The target is a thioredoxin family protein from an unclassified Haladaptatus.

Target sequence: MTVTLKDFYADWCGPCKTQDPILDELEEDWGDVSFEKVNVDEEQDIANEYQVRSLPTLIIENDDGVVERFVGVTQREDIEAALEKASA

Starting antibody Fv, with VH and VL each numbered sequentially: VH: EVQLVQSGPEVKKPGASIKVSCRASGYTFDSYAITWVRQAPGQGLEWMGWISLKSGFTNSAQKFQGRVTMTTDTSTSTAYMEVRSLRSDDTAVYYCARADYDDDDGYYFDYWGQGTLVTVSS VL: DIVMTQSPLSLPVTLGQPASISCRSSRGLGVGDGPDYLNWFQQRPGQSPRRLIHNGSNRASGVPDRFSGSGSRTDFTLKISRVEAEDVGVYYCMQGLYEPYTFGQGTKVEIK

Folding the sequences together gives this model.
């Protein structure tokens, strides 16, 4: 089971920078999860595919598809619950 | 000097559409986002959405989704915001503002256009 | 949506006296030891909004030092140390952390 967290952001998005340290801490503890950053100004086709309409947006997915979507700055506890769900 | 110059005031009937322009000068147009904010007469400010000037990627507040389209024209350094199916409660001054981010200062709207009054009346 | 509540909504002041405006958010506007994403705008009669303060306390370029912002998390204050005639207008706080970005109701400052 491959679990990926996609972090949709833009360089001009201030709240996106607030999300970064939370994800950095999670990545240290969740080594089996692939953490991917998606710059919506560079990867417009991917942002449109996932219907991202706010920043930051986190999408957690596994081999079966999207497991969870978070809009806005999301705290560690909510992200961890979704990662556990995707890994099960 | 950074300037955002908007199109002039308009009077529309319910059901019509309006497209407001916001021409930017004095900076690299494709480096920031433009935010749209409206203000109904005698009322406060309401954020409508943003558009990336680099990519044209856009988002609007849920309240406006389905009725609002934001676009850019990089060759003229102009952002556009269109509101369709106008209602009388869409009467407002519509502002564009440049969204800015600074590693030290964070995120803020640093420059505003002069505003465009849109009056919707039968 | 994050509710921003300003008080007072109307603030008559005497020239040369201090003024203080409160802004309370329904949710904390900072993360960790980073800044609070709280902005203050001034709108003079008939004009566009003008940024005064960002990140709770950072004055914008060209804003006189009689304007100061303070507070953290959910409670913020804008102070004018000595009100001048040009300070008449409506003052708005805005949170810039969670979309949709939201403004307070505004505080009308006028000379009594």
């Amino acid at each position: 089971m491959t679990v990926t967290l996609k972090d949709f952001y833009a360089d001009w998005c201030g709240p996106c920078k607030t999300q970064d340290p939370i994800l950095d801490e999670l990545e240290e503890d969740w080594g089996d999860v692939s953490f991917e950053k998606v710059n919506v100004d560079e990867e417009q086709d991917i942002a449109n595919e996932y219907q991202v309409r706010s920043l930051p947006t986190l999408i957690i997915e596994n081999d079966d598809g999207v497991v969870e979507r978070f809009v806005g700055v999301t705290q560690r506890e909510d992200i961890e619950a979704a990662l556990e769900k995707a890994s099960a | 000097e950074v300037q955002l110059v908007q199109s002039g005031p308009e009077v529309k009937k319910p059901g019509a559409s309006i497209k407001v322009s916001c021409r930017a000068s004095g900076y690299t147009f494709d480096s920031y986002a433009i935010t749209w904010v409206r203000q109904a007469p005698g009322q406060g400010l309401e954020w409508m959405g943003w558009i990336s000037l680099k990519s044209g990627f856009t988002n609007s507040a849920q309240k406006f989704q389905g009725r609002v389209t934001m676009t850019t024209d990089t060759s003229t350094s102009t952002a556009y915001m269109e509101v369709r199916s106008l209602r009388s409660d869409d009467t407002a001054v519509y502002y564009c503002a440049r969204a800015d981010y600074d590693d030290d200062d964070g995120y803020y709207f640093d420059y505003w256009g002069q505003g465009t009054l849109v009056t919707v009346s039968s | 949506d994050i509710v921003m509540t300003q008080s007072p909504l109307s603030l008559p002041v005497t020239l040369g006296q201090p003024a203080s405006i409160s802004c309370r958010s329904s949710r904390g506007l900072g993360v960790g030891d980073g800044p609070d994403y709280l902005n203050w705008f001034q709108q003079r009669p008939g004009q566009s909004p003008r940024r005064l303060i960002h990140n709770g306390s950072n004055r914008a370029s060209g804003v006189p030092d009689r304007f100061s912002g303070s507070g953290s998390r959910t409670d913020f204050t804008l102070k004018i140390s000595r009100v001048e005639a040009e300070d008449v207008g409506v003052y708005y706080c805005m949170q810039g952390l969670y979309e949709p970005y939201t403004f307070g109701q505004g505080t009308k400052v006028e000379i009594k």

All structures here are generated by computer, and every effect on binding is predicted from them rather than measured.

## Variant 1: VH S52A

When VH S52A is introduced into the starting design, predicted binding declines sharply. The serine, in CDR-H2, rests against target W12 and hydrogen-bonds to target D41. With alanine there, the antibody cannot be placed reliably on the target. Alanine is serine without its hydroxyl, so the lost bond to the carboxylate is the likely cause. The starting design remains the current lead.

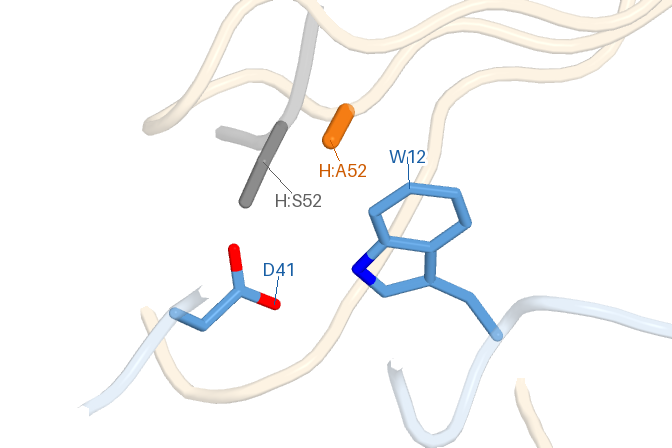
VH S52A beside target W12 and D41, with the old side chain gray, the new one orange and target residues blue. Here and below, any dashes link polar atoms that lie close in one sampled model; the text follows the consensus of the predictions, so the two can differ.

## Variant 2: VH A33Y and Y101E

One would expect the variant with VH A33Y and Y101E to bind more weakly than the current lead. VH A33 in CDR-H1 originally touches target W12, and VH Y101 in CDR-H3 lies against target K17. The variant has no dependable pose. Tyrosine may crowd the tryptophan, and any attraction between glutamate and lysine seems insufficient to compensate, but the two effects cannot be separated.

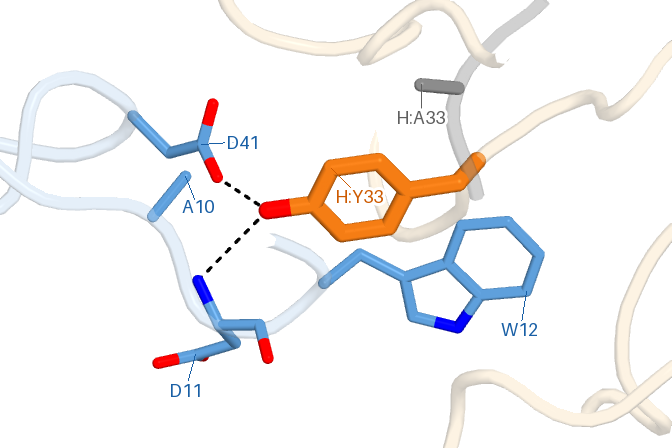
VH A33Y with target A10, D11, W12 and D41.

## Variant 3: VH S52F and F57L

Combining VH S52F and F57L is likely a major setback. In the current lead, VH F57 of CDR-H2 covers a hydrophobic patch formed by target V40, A47 and V52. No trustworthy pose emerges for the variant. Leucine may cover the patch less well, while phenylalanine at VH 52 adds bulk and cannot hydrogen-bond to target D41.

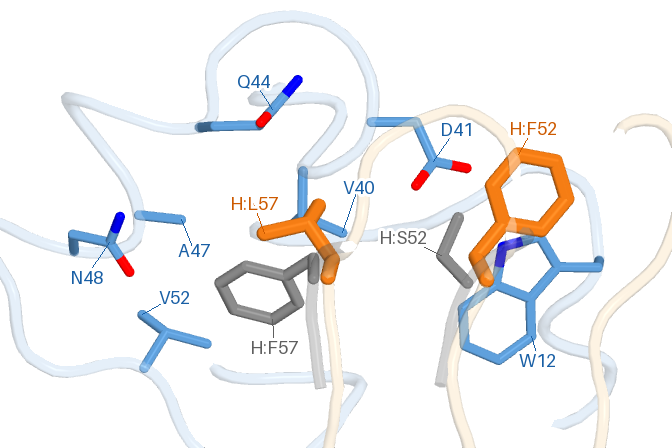
VH S52F and F57L laid onto the earlier pose, near target W12, V40, D41, A47 and V52.

## Variant 4: VH S55N and Y101S, VL L97Y

The variant carrying VH S55N, VH Y101S and VL L97Y is set against the current lead, and its computed binding is inferior. At VH 55 in CDR-H2, asparagine trades the hydrogen bond to target D41 for one to the backbone of target V40. VH S101 hydrogen-bonds to target K17 and the backbone of target D11, while VL Y97 in CDR-L3 touches target T18, as leucine did. New hydrogen bonds need not help, since polar groups must shed water to form them.

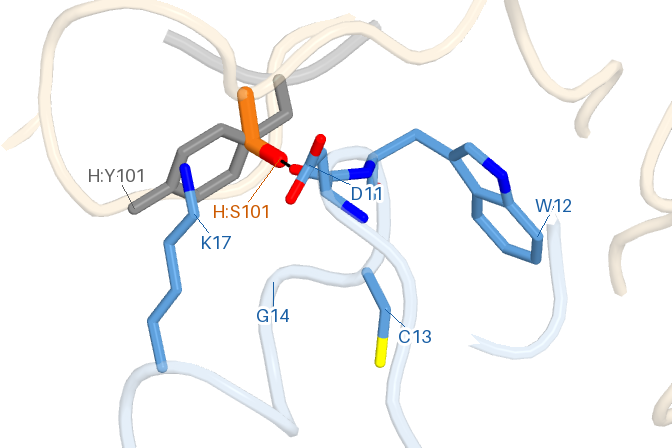
VH Y101S with target D11, W12, C13, G14 and K17.

## Variant 5: VH F57D, N59Q and Y101D

When VH F57D, N59Q and Y101D enter the current lead, predicted binding falls steeply, and no convincing pose is found. Aspartate at VH 57 would put a charge against the hydrophobic patch, which is plausibly costly. The longer glutamine may also disturb the bond from VH N59 to the backbone of target R53, and VH 101 loses the ring that lay against target K17.

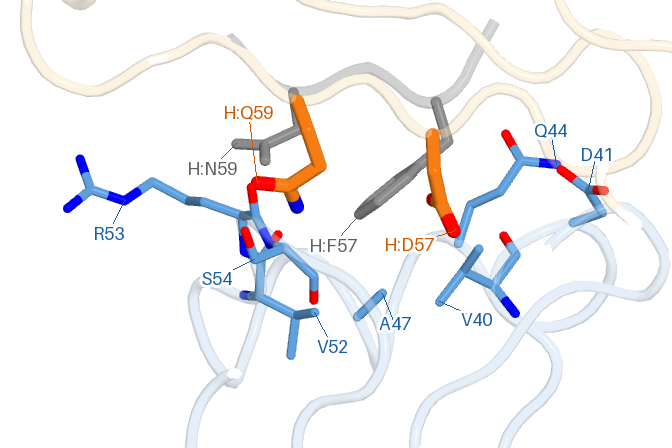
VH F57D and N59Q laid onto the earlier pose, near target V40, A47, V52, R53 and S54.

## Variant 6: VH S31D, VL G96T

One would expect VH S31D with VL G96T to bind more tightly than the current lead. VH 31 in CDR-H1 goes from no stable contact to grazing target W12, and VL 96 in CDR-L3 exchanges a faint contact with target P15 for one with target G14.

Elsewhere, VH W50 gains a hydrogen bond to the backbone of target W12, and the VH K54 backbone gains one to target Q44. VH A99 now meets target W12, while VH S52 leaves it. The benefit may therefore be indirect, and neither mutation can be credited alone. Both are carried forward.

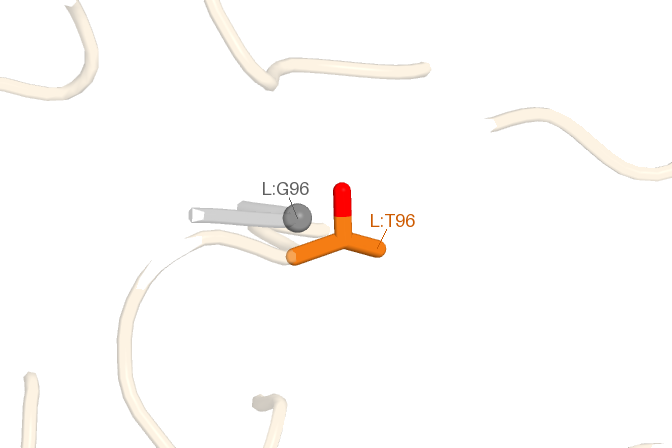
VL G96T, with the old binder laid onto the new pose.

## Variant 7: VL L97Y

VL L97Y, now on its own, is likely a large step backward. Leucine nestles against target G14, K17 and T18, whereas tyrosine only brushes target V73. The hydrogen bonds just gained by VH W50 and K54 disappear, although VH N59 gains one to target S54. The larger ring probably fits poorly against this helix, with effects that reach VH.

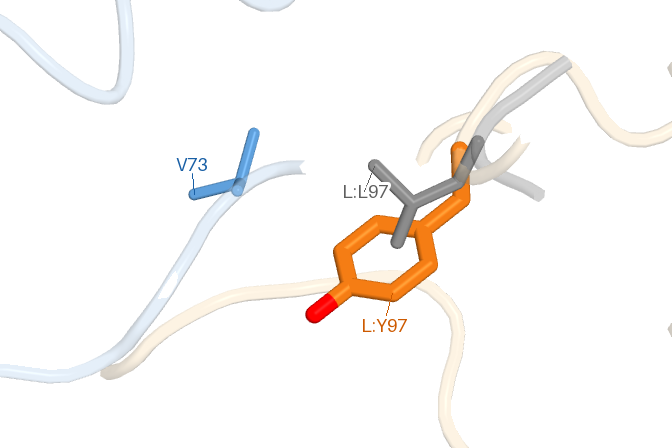
VL L97Y near target V73, with the old binder laid onto the new pose.

## Variant 8: VL V31L

Set against the current lead, the VL V31L variant is indistinguishable in predicted binding. This CDR-L1 residue keeps its contact with target K17 and swaps target P21 for T18, while VL L97 loses touch with target K17. It looks like an even trade of packing, and valine stays.

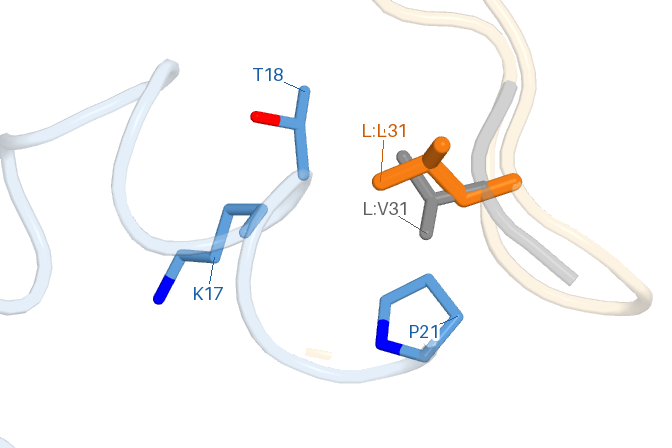
VL V31L with target K17, T18 and P21.

## Variant 9: VH A99I

When VH A99I is introduced, modelled binding improves. Both side chains sit against target W12 from CDR-H3, but isoleucine offers more nonpolar surface and plausibly fills the space beside the indole ring better. VH F57 also picks up a contact with target S54. This variant becomes the current lead.

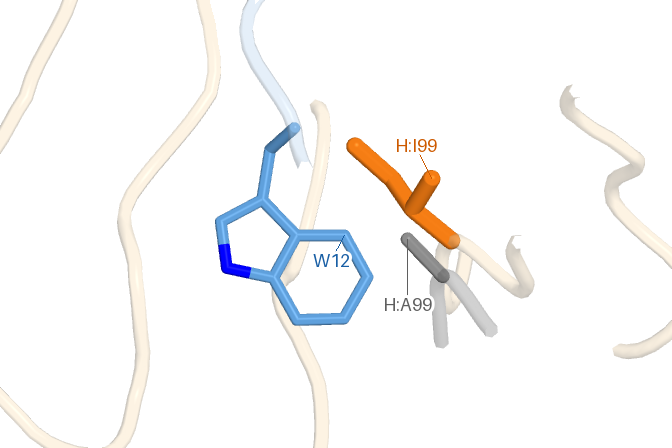
VH A99I beside target W12.

## Variant 10: VH Y32F and T58S, VL G56A

One would expect the variant with VH Y32F, VH T58S and VL G56A to bind much more tightly than the current lead. Before and after, VH 32 in CDR-H1 only skims target W12, VH 58 in CDR-H2 only skims target R53, and VL 56 in CDR-L2 makes no lasting contact. These contacts do not explain the gain.

The pose does shift. VH W50 exchanges target C13 for L55, VH F57 exchanges target V52 for A47, VH N59 settles against target R53, and VH K54 stops packing against target D41. The mutations may together help the loops seat better, and all three are kept.

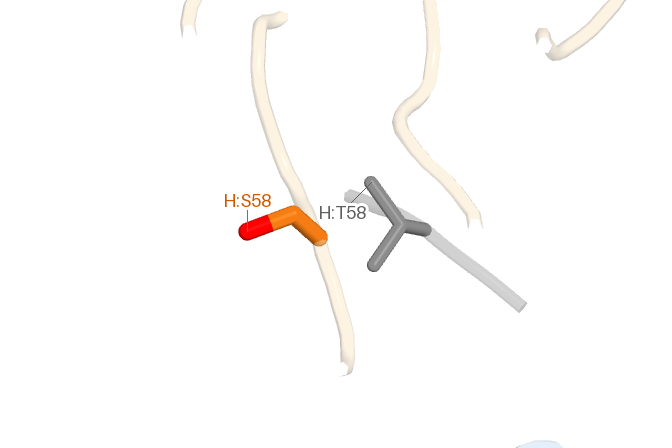
Close-up of VH T58S.

## Variant 11: VH Y101F, VL Y37I and L97A

The combination of VH Y101F, VL Y37I and VL L97A is likely a severe setback. VL Y37 in CDR-L1 lies across target G14, P15 and T18, hydrogen-bonding to the glycine backbone and the threonine. Isoleucine loses these bonds and touches only target K17. VL A97 gives up target P15 and V73 for a backbone hydrogen bond to target T18. VH F101 keeps target W12 but exchanges target G14 and K17 for D11. Losing the VL Y37 bonds is a plausible cause, though it is not isolated.

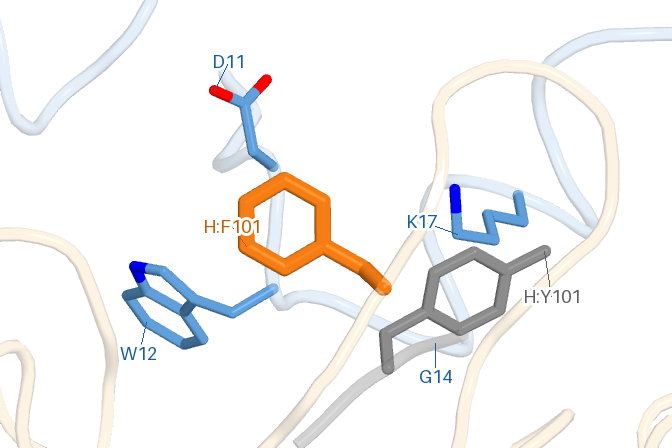
VH Y101F with target D11, W12, G14 and K17.

## Variant 12: VH S55R, S58G and Y107R

The variant with VH S55R, S58G and Y107R is compared with the current lead, and its predicted binding is weaker. VH R55 turns a hydrogen bond to target D41 into a salt bridge, and the VH G58 backbone bonds to target R53 and S54. In CDR-H3, VH R107 keeps target P15 and bonds to target T18, but loses the tyrosine's contacts with target C13 and G14. As the pose moves, VH A33 and W50 both leave target W12. The lost packing may outweigh the polar gains.

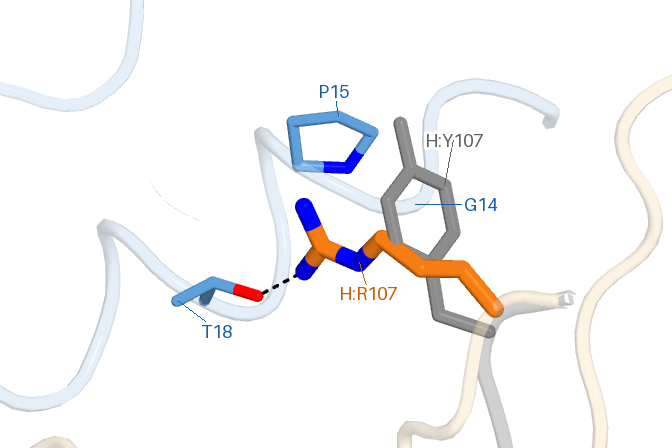
VH Y107R near target G14, P15 and T18, with the old binder laid onto the new pose.

## Variant 13: VH S52H

When VH S52H is placed in the current lead, computed binding declines. Histidine leans on target W12 instead of bonding to target D41. The antibody shifts, so that VH S55 also loses its bond to that aspartate and VH A33 leaves the tryptophan. Taken with the alanine result, this suggests that VH 52 needs both small size and a hydroxyl.

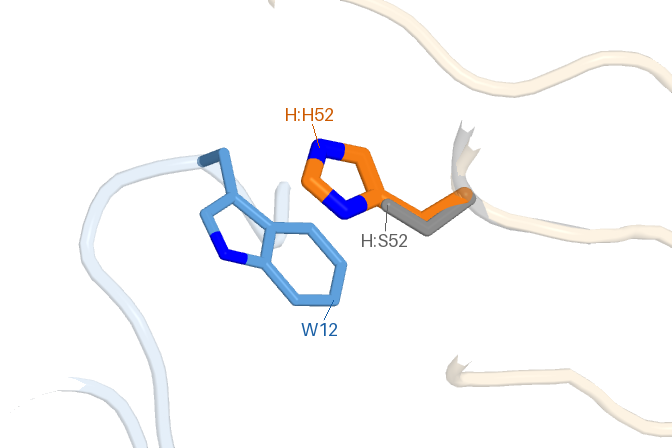
VH S52H beside target W12, with the old binder laid onto the new pose.

## Variant 14: VL P35G

One would expect the VL P35G variant to bind far more weakly than the current lead. The CDR-L1 proline hardly reaches target T18, and glycine makes no consistent contact. Yet the pose changes: despite new contacts by VH W50 and K54, VH N59 loses target R53 and S54, and VH Y101 loses target G14. Proline restricts a backbone while glycine frees it, so this residue probably holds the loop in shape.

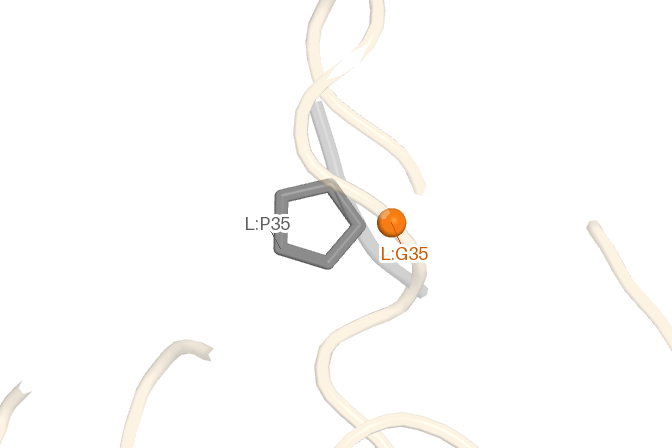
VL P35G, with the old binder laid onto the new pose.

## Variant 15: VH F32W, VL Y98W

Pairing VH F32W with VL Y98W is likely a wash. VH 32 still only grazes target W12. In CDR-L3, VL W98 covers target G72 and V73 as tyrosine did, but lacks its hydrogen bond to the valine backbone. Aromatic packing may matter more here than that bond, unless the mutations offset each other. Neither is kept.

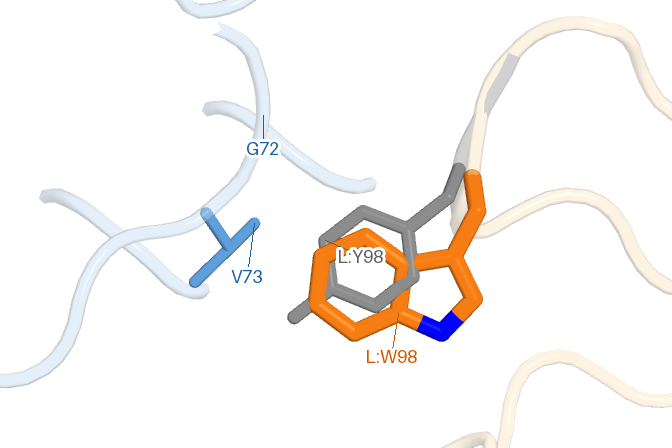
VL Y98W with target G72 and V73.

## Variant 16: VH S52H, F57L and I99V

Set against the current lead, the variant with VH S52H, F57L and I99V is far inferior in predicted binding, with no reliable pose. Histidine alone is already unfavorable. The smaller leucine may also weaken packing against target V40 and A47, while valine trims a side chain that by now only brushes target W12.

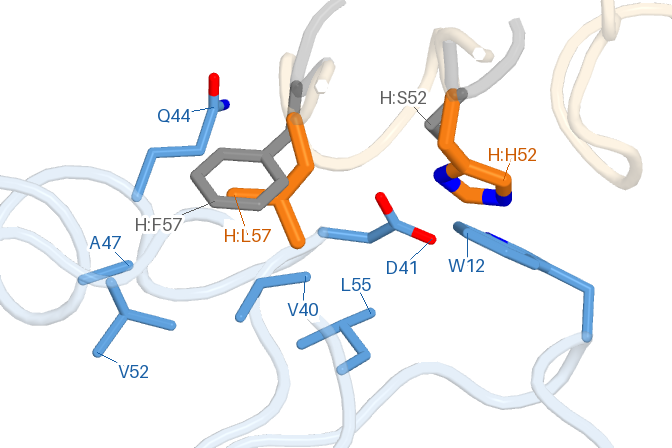
VH S52H and F57L laid onto the earlier pose, near target W12, V40, D41 and A47.

## Variant 17: VH S52Y and Y107T, VL G34S

When VH S52Y, VH Y107T and VL G34S are introduced, predicted binding drops steeply. No credible pose results, so only the old contacts offer clues. VH 52 loses the serine that bonds to target D41, and VH 107 loses the ring covering target C13, G14 and P15. VL G34 scarcely touches target T18, though replacing it could reshape CDR-L1. The current lead stands.

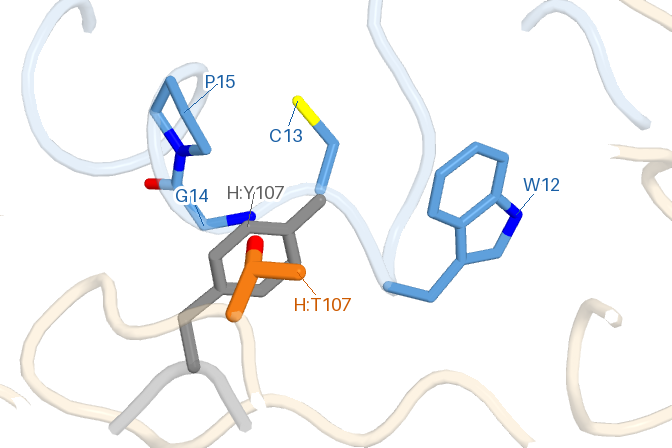
VH Y107T laid onto the earlier pose, near target W12, C13, G14 and P15.

## The final design

Variant 10 is the best overall and is predicted to bind far better than the start, with a confidently modelled interface. It carries VH S31D, Y32F, T58S and A99I, together with VL G56A and G96T.

Final sequence: VH: EVQLVQSGPEVKKPGASIKVSCRASGYTFDDFAITWVRQAPGQGLEWMGWISLKSGFSNSAQKFQGRVTMTTDTSTSTAYMEVRSLRSDDTAVYYCARIDYDDDDGYYFDYWGQGTLVTVSS VL: DIVMTQSPLSLPVTLGQPASISCRSSRGLGVGDGPDYLNWFQQRPGQSPRRLIHNASNRASGVPDRFSGSGSRTDFTLKISRVEAEDVGVYYCMQTLYEPYTFGQGTKVEIK

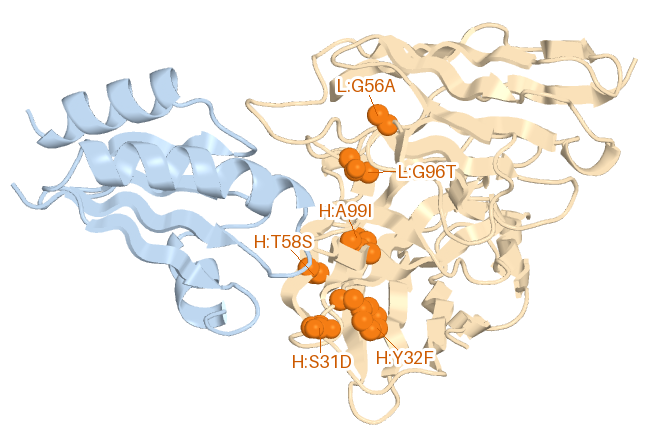
The final complex, with the target pale blue, the binder pale orange and side chains that differ from the start as orange spheres.

## What this target wants

The predictions favor nonpolar packing around target W12, supplied by a small VH A33 and the aromatic VH W50 and Y101, with isoleucine preferred to alanine at nearby VH 99. Target D41 is best met by the short hydroxyl side chains of VH S52 and S55, and the patch at target V40 and A47 by the ring of VH F57.

Across target C13, G14, P15 and T18, they favor tyrosines: VH Y107 for packing, and VL Y37 for both packing and hydrogen bonds. Aliphatic VL V31 and L97 and an aromatic at VL 98 gather around target V73, while polar VH N59 and VL E99 hydrogen-bond to target S54.

The clearest things to avoid, each tested alone, are replacing VH S52, putting tyrosine at VL 97 and changing VL P35 to glycine. Less directly, the combined variants argue against charge at VH 57 and against trading interface rings for smaller or charged side chains. Overall, the predictions favor preserving the main contacts and making modest changes at their edges.